A helical minibinder against an RNA 2',3'-cyclic phosphodiesterase

This site on the Oceanospirillaceae RNA 2',3'-cyclic phosphodiesterase poses a mixed chemical problem. Its strands and a nearby helix place nonpolar side chains beside charged ones and exposed backbone groups, so a binder has to cover greasy surface without stranding polar atoms. All structures and binding effects here were computed, not measured, and may be mistaken.

Target sequence: MSIRSFFAIPLKLGSVRRLADHADSLGALGLQADRQGLLRWSDSDSFHLTLCFLGDISLEQVAALEQRAREALQGQGSFQVQLQGSDYLQVNPELTVLAVLAQADEQLLALQQCMAQVVEQVGLFVDEPDFRPHITLARLKGSDSLDPPPSWPQFEMPLLADSVVLFQSLPGEHGSIYTPLFEVPLTAPLHHDTSVELSEQL

The starting binder, which met the site with two helices, was the first working design: DDDDDDDDWKRRLRRALQRIIMILVKSINEFRRENRHHPSEALEEAIAALKILKFLLIVIQNEIMYDDDDDR

Folding the sequences together gives this model.
Amino acid sequence: MSIRSFFAIPLKLGSVRRLADHADSLGALGLQADRQGLLRWSDSDSFHLTLCFLGDISLEQVAALEQRAREALQGQGSFQVQLQGSDYLQVNPELTVLAVLAQADEQLLALQQCMAQVVEQVGLFVDEPDFRPHITLARLKGSDSLDPPPSWPQFEMPLLADSVVLFQSLPGEHGSIYTPLFEVPLTAPLHHDTSVELSEQL
Amino acid sequence: DDDDDDDDWKRRLRRALQRIIMILVKSINEFRRENRHHPSEALEEAIAALKILKFLLIVIQNEIMYDDDDDR
């Protein structure tokens, strides 16, 4: 049995709602690709920020990934990821997405590199020379005819990175269905803000 | 595979399994946190049992996929 999988930062319900509202605003623009039926809008329950694609892996590799991810992320603090702006993004030669963009700050880049190393430790190859963090709102079907608006509606939101999930991707009627295989919580800083429960890991 | 619209019950079952697996993932993490604060053999055995159940449900979810003549 092989499991198509990827590591991602999951979203909290409030963030999902904000992104869904923004996706509605983008849908109201009357984008040419949308009018032509070329955009497939993601279910808001599927929103996430991908760190690494792993492709097809075995159950034995899932177990090894969990052990190594929990070891590698032990003591890793939570942090904010800044979401700012929207655009079309060509993720590979055959796929363009409409996405909210994330700033590739040092903490986010370090987390992505950490997860790439965990993936390599189980014998998988990560070919990701240009990490461009984003949250996909819609996928463009095979068209190179884009008509972006003169300006995108503004969107800014901090995203709390407080866990990493290994997701399984399964095909579904309205796009992929993502099932969590495991979740590794990150540690809140030992600071007396509001999240006492988050500050007591390891 | 010729009658993809006839697989609506499989789609609903996959989504139900997704929700259950998500609950198990969260529960395992809560039990791991409790076990760090107040270590116990009962918690360790509960975590192990929940992990086995989780992997069993993942296998079942994938088998529903393969029953559509998918050659994986």
């Amino acid at each position: 049995m092989s499991i198509r999988s990827f590591f991602a930062i999951p979203l909290k319900l409030g963030s999902v709602r904000r992104l869904a509202d923004h996706a509605d605003s983008l849908g109201a623009l009357g984008l040419q690709a949308d009018r032509q039926g070329l955009l497939r809008w993601s279910d808001s329950d599927s929103f996430h920020l991908t760190l690494c694609f792993l492709g097809d892996i075995s159950l034995e590799q899932v177990a090894a990934l969990e052990q190594r991810a929990r070891e590698a992320l032990q003591g890793q603090g939570s942090f904010q990821v800044q979401l700012q702006g929207s655009d079309y993004l060509q993720v590979n030669p055959e796929l363009t997405v409409l996405a909210v963009l994330a700033q590739a700050d040092e903490q986010l880049l370090a987390l992505q590199q950490c997860m790439a190393q965990v993936v390599e430790q189980v014998g998988l190859f990560v070919d990701e020379p240009d990490f461009r963090p984003h949250i996909t709102l819609a996928r463009l079907k095979g068209s190179d005819s884009l008509d972006p608006p003169p300006s995108w509606p503004q969107f800014e939101m901090p995203l709390l990175a407080d866990s990493v999930v290994l997701f399984q991707s399964l095909p579904g009627e309205h796009g992929s269905i993502y099932t969590p295989l495991f979740e590794v919580p990150l540690t809140a800083p030992l600071h007396h803000d509001t999240s006492v429960e988050l500050s007591e890991q390891l | 595979d010729d009658d993809d619209d006839d697989d609506d019950w499989k789609r609903r079952l996959r989504r139900a399994l997704q929700r259950i697996i998500m609950i198990l993932v969260k529960s395992i993490n809560e039990f791991r946190r409790e076990n760090r604060h107040h270590p116990s053999e009962a918690l360790e055995e509960a975590i192990a049992a929940l992990k086995i159940l989780k992997f069993l449900l993942i296998v079942i979810q994938n088998e529903i996929m393969y029953d559509d003549d998918d050659d994986r």

Trial 1 combined H37R and K54L. Binder His37 had no steady contact, while Lys54 hydrogen-bonded to the backbone of target Leu181. The takeaway was a sharp fall in predicted binding, and the pair was dropped. No reliable pose emerged. Leucine's side chain cannot donate that hydrogen bond, a plausible cause, though H37R may have contributed.

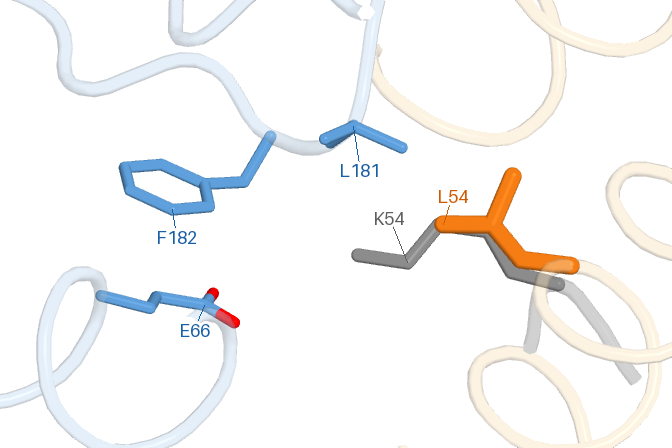
K54L beside target Glu66, Leu181 and Phe182, with the old side chain gray, the new one orange and target residues blue. In every panel, a dashed line is a polar contact in that particular model; a bond that most other predictions lack is treated as absent in the text.

Trial 2 made N29R, E30P and M65I. Binder Asn29 hydrogen-bonded to target Arg70 and Glu183 and touched Pro185, Glu30 had no steady partner, and Met65 lay against target Leu170 and Pro171. The variant seemed, in prediction, to bind far less strongly and was discarded. Its placement was uncertain. Proline within a helix and arginine near target Arg70 were both plausible liabilities.

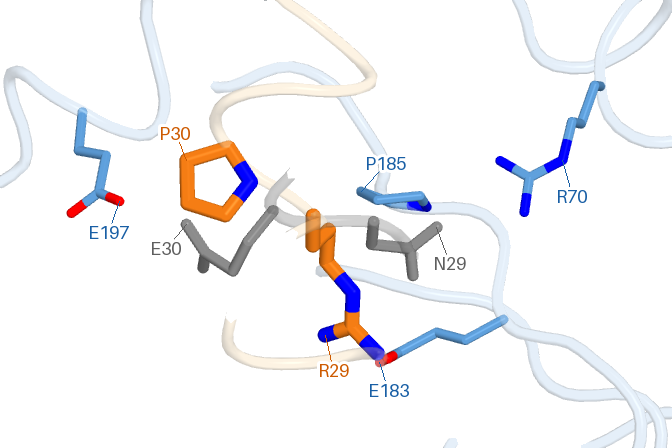
N29R and E30P, overlaid on the earlier pose, near target Arg70, Glu183, Pro185 and Glu197.

Trial 3 paired K26Q with R36P. Binder Lys26 formed a salt bridge with target Glu183, and Arg36 rested on target Leu202. This amounted to a large predicted downgrade and was not kept. The model could not place the binder confidently. Glutamine lacks the charge for the bridge, and proline may have distorted the first helix.

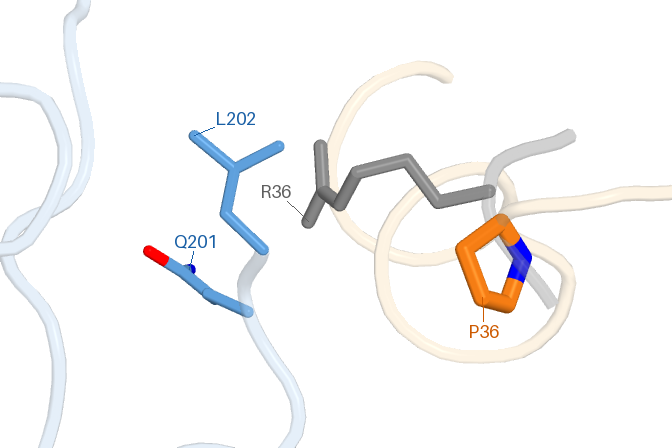
R36P, overlaid on the earlier pose, near target Gln201 and Leu202.

Trial 4 introduced V25A and N62G. Binder Val25 covered target Pro180, Phe182 and Glu183, while Asn62 touched target Met1 and hydrogen-bonded to Gln168. The computed effect on binding was strongly unfavorable, so neither stayed. No dependable pose was found. Both changes removed interface atoms, and glycine may also have loosened the second helix.

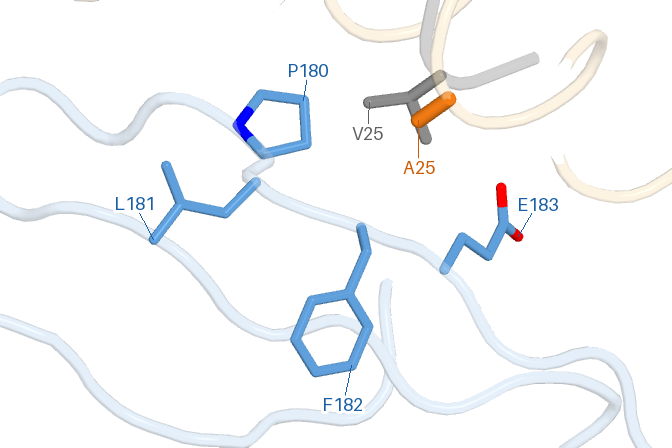
V25A beside target Pro180, Leu181, Phe182 and Glu183.

Trial 5 made Q18I, R36D and Q61M. Binder Gln18 touched target Ile177 and Thr179 and hydrogen-bonded to the Tyr178 backbone. Arg36 met target Leu202, and Gln61 touched target Leu170 and hydrogen-bonded to Thr179. The changes produced essentially unaltered predicted binding and were not adopted. In a shifted pose, binder Ile18 only grazed the strand, Asp36 had no steady partner and Met61 lay on target Leu170. The lost hydrogen bonds were perhaps dispensable, or offset by the shift.

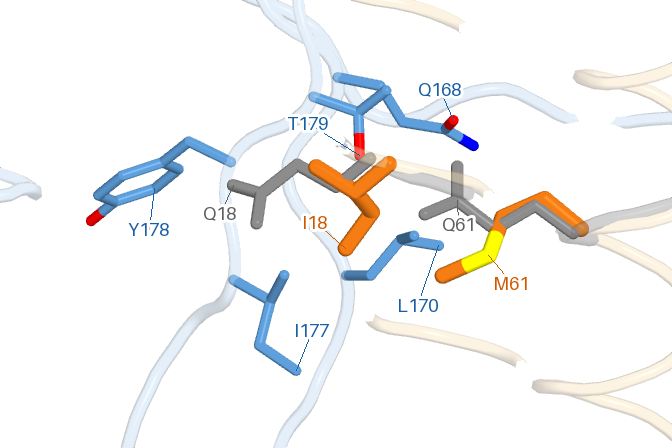
Q18I and Q61M among target Gln168, Leu170, Ile177, Tyr178 and Thr179.

Trial 6 combined D6A, K54R and M65Y. Binder Asp6 had no steady contact, Lys54 bonded to the target's Leu181 backbone, and Met65 covered target Leu170 and Pro171. The variant showed a predicted affinity gain and became the working design. Binder Arg54 kept the backbone bond and added a salt bridge to target Glu66, probably because its broad guanidinium could serve both. Tyr65 retained methionine's partners, and Ala6 made no steady contact. Binder Phe55 gained target Ala63, while Val25 lost target Pro180. No change could be credited alone.

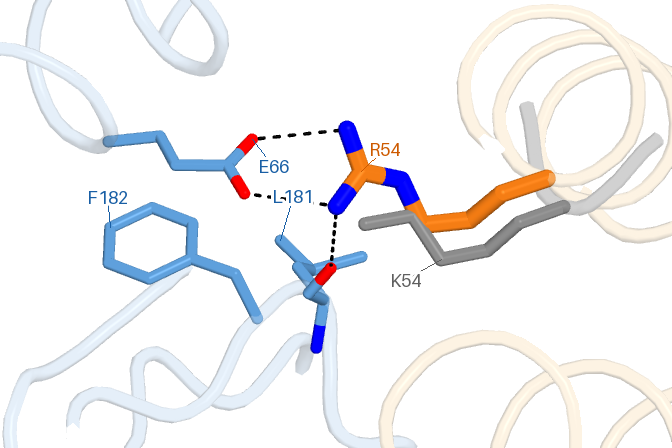
K54R with target Glu66, Leu181 and Phe182.

Trial 7 made R54F, V59A and R72E. Binder Arg54 linked target Glu66 and Leu181, Val59 touched target Met1, and Arg72 had no steady contact. The upshot was much poorer predicted binding, and the set was rejected. No trustworthy pose resulted. As in trial 1, a nonpolar residue had replaced the donor at position 54, suggesting a need for polar chemistry there, though neither trial isolated it.

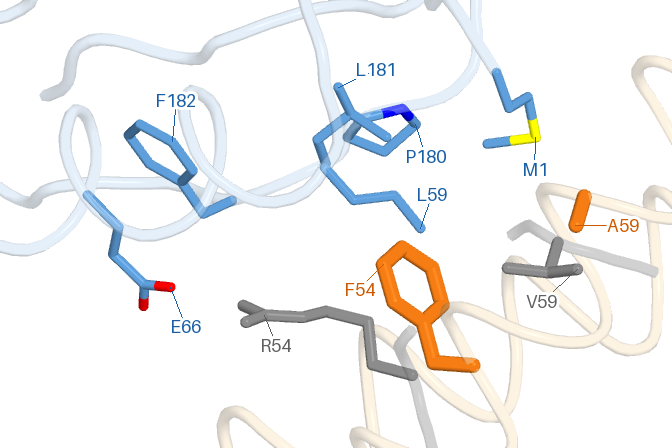
R54F and V59A near target Met1, Leu59, Glu66, Pro180, Leu181 and Phe182.

Trial 8 paired M22R with Q61F. Binder Met22 rested on target Pro180, and Gln61 touched target Leu170 and hydrogen-bonded to Thr179. The variant appeared to bind more strongly in the model and became the working design. Binder Arg22 kept the proline contact and added a hydrogen bond to the target's Tyr178 backbone. Phe61 lay on target Leu170, as did binder Tyr66, while binder Gln18 now bonded to target Thr179. An extra backbone bond and aromatic cover for the leucine may both have helped.

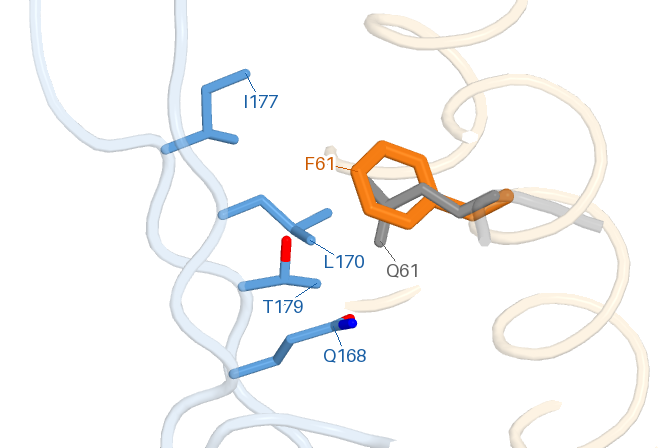
Q61F among target Gln168, Leu170, Ile177 and Thr179.

Trial 9 introduced N29I and R36H. Binder Asn29 hydrogen-bonded to target Arg70 and the Glu183 backbone and touched Pro185, while Arg36 now lay against target Ser199 and Glu200. The pair was neutral for predicted binding and was left behind. Binder Ile29 pressed against target Glu183 and Pro185, His36 had no steady contact, and Arg32 gained a salt bridge to target Glu66. These gains may have balanced the lost hydrogen bonds.

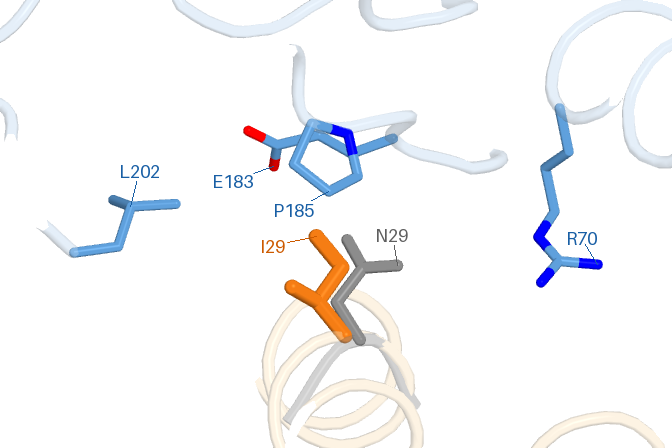
N29I near target Arg70, Glu183, Pro185 and Leu202.

Trial 10 made D4E, E30D and R32M. Binder Asp4 and Glu30 had no steady partners, and Arg32 lay against target Arg70 despite their like charges. The computed effect on binding was negligible, so the working design stood. Binder Met32 still touched target Arg70, and the new acids made no steady contact. The repulsion had apparently cost little.

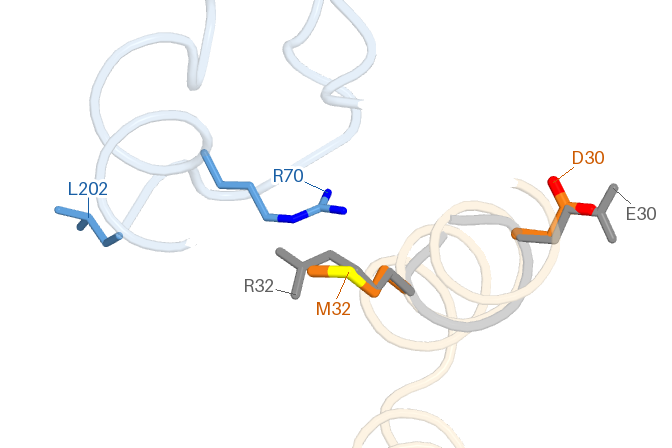
R32M and E30D near target Arg70 and Leu202.

Trial 11 combined I28T, E30Q and R33K. Binder Ile28 only brushed target Arg70, and Glu30 and Arg33 had no steady contact. The changes produced much weaker predicted binding and were discarded. None of the new residues held the target. Farther away, binder Tyr65 lost target Leu170 and a hydrogen bond to the Pro171 backbone, while binder Arg14 gained target Ile177. Contacts at the changed positions did not explain the drop.

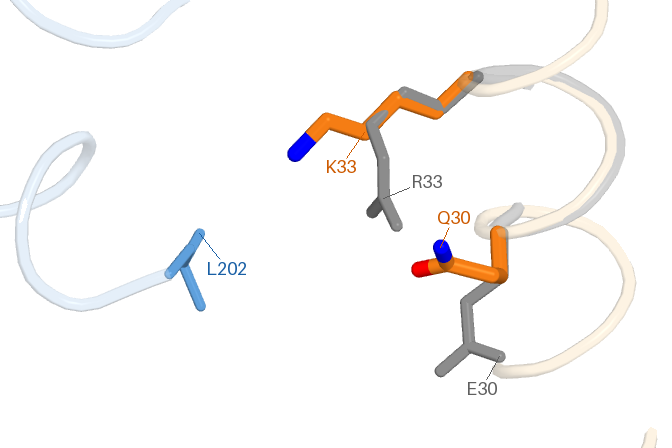
R33K and E30Q with target Leu202.

Trial 12 made R36A, F55A and Y65F. Binder Arg36 touched target Ser199 and Glu200, and Phe55 covered target Leu59, Val62 and Ala63. Tyr65 lay on target Leu170 and Pro171, hydrogen-bonding to the proline's backbone. The variant showed a predicted affinity loss and was dropped. The pose moved: binder Ala36 had no steady contact, Ala55 barely reached target Leu59, and Phe65 only skimmed target Leu170. Losing nonpolar bulk and the tyrosine hydroxyl probably loosened the second helix's hold.

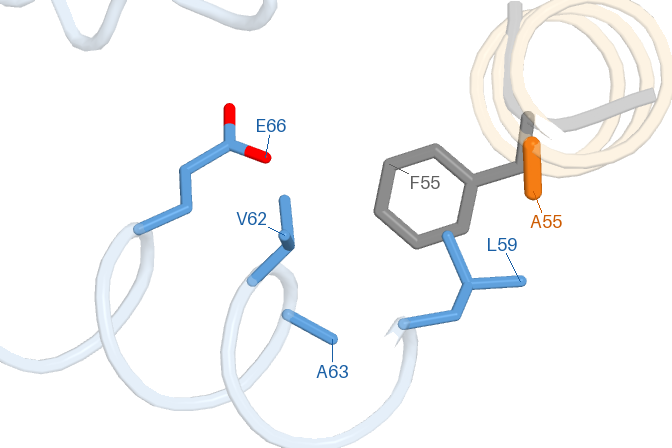
F55A beside target Leu59, Val62, Ala63 and Glu66.

Trial 13 introduced R33K, R36K and F61E. Binder Arg33 had no steady partner, Arg36 met target Ser199 and Glu200, and Phe61 covered target Leu170. The result was a steep decline in predicted binding, and nothing was retained. The pose could not be established. A charge against leucine seemed a likely cause, since neutral residues had been accommodated there, although R33K had also appeared in trial 11.

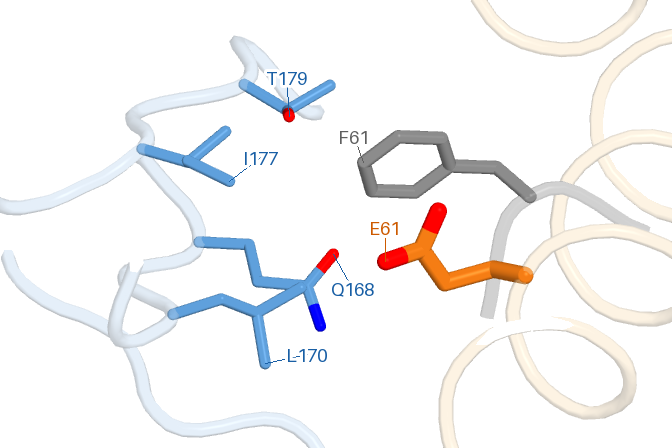
F61E, overlaid on the earlier pose, among target Gln168, Leu170, Ile177 and Thr179.

Trial 14 combined R36K, F61Y and Y65F. Binder Arg36 touched target Ser199 and Glu200, Phe61 and Tyr65 shared target Leu170, and Tyr65 also held target Pro171. The variant seemed to bind less strongly in the model and was set aside. In a shifted pose, binder Tyr61 touched target Gln168 and Leu170 and hydrogen-bonded to Thr179, but Phe65 only grazed the leucine. Binder Lys36 had no steady partner, and Lys26 lost its bridge to target Glu183. Together with trial 12, this suggested that the hydroxyl at position 65 helped fix the pose.

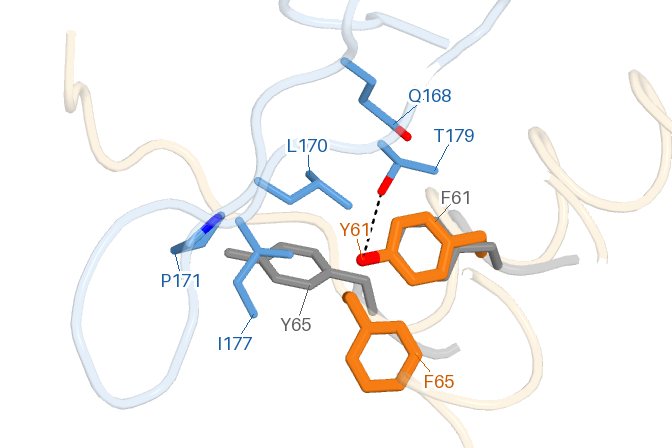
F61Y and Y65F among target Gln168, Leu170, Pro171, Ile177 and Thr179.

Trial 15 paired V25I with H37R. Binder Val25 touched target Phe182 and Glu183, and His37 brushed target Val196. This was a neutral step for predicted binding and was not adopted. Binder Ile25 additionally reached target Pro180 and Leu181, and Arg37 had no steady contact. Binder Tyr65 gained target Ile177, but Ile21 lost target Thr179, so the extra bulk may merely have redistributed packing.

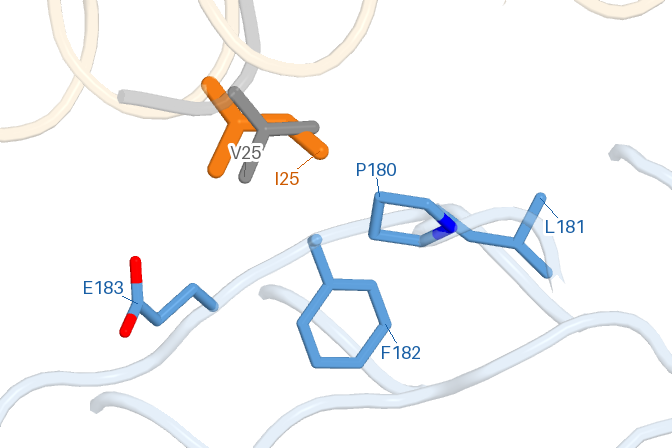
V25I beside target Pro180, Leu181, Phe182 and Glu183.

Trial 16 made R32M and V59I. Binder Arg32 lay against target Arg70, and Val59 only grazed target Met1 and Leu59. The computed effect on binding was about nil, and neither was kept. Binder Met32 stayed on target Arg70, and Ile59 settled against target Met1 and Leu59. These margins of the site apparently offered little reward.

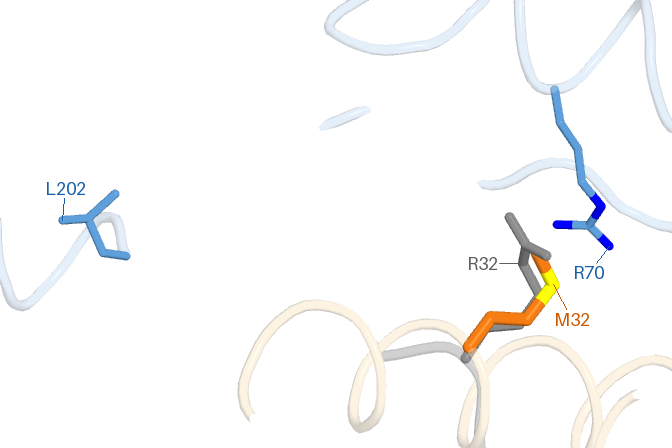
R32M near target Arg70 and Leu202.

The best design came from trial 8 and carried D6A, M22R, K54R, Q61F and M65Y. It had a confidently modelled interface and was predicted to bind far better than the start.

Final sequence: DDDDDADDWKRRLRRALQRIIRILVKSINEFRRENRHHPSEALEEAIAALKILRFLLIVIFNEIYYDDDDDR

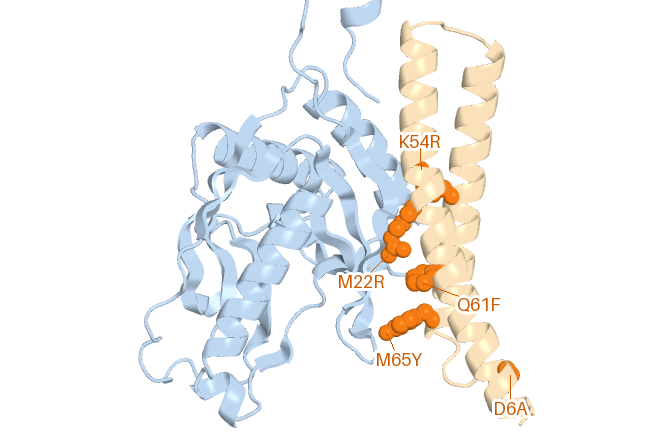
The final complex, with the target pale blue, the binder pale orange and side chains differing from the start as orange spheres.

The predictions favored, with the caveat that changes always came in groups, nonpolar cover flanked by hydrogen bonds to the target's backbone. On the binder's second helix, that meant arginine at 54 for target Glu66 and Leu181, a large nonpolar residue at 55 for target Leu59, Val62 and Ala63, phenylalanine at 61 over target Leu170, and tyrosine at 65 reaching target Pro171. On the first helix, they favored arginine at 22 for target Tyr178 and Pro180, valine or isoleucine at 25 against target Phe182, and lysine at 26 for target Glu183. Binder positions 29, 32 and 36 tolerated some variation. The predictions argued against helical proline or glycine, a nonpolar residue at 54, an acid at 61, alanine at 25 or 55, and removing the hydroxyl from Tyr65.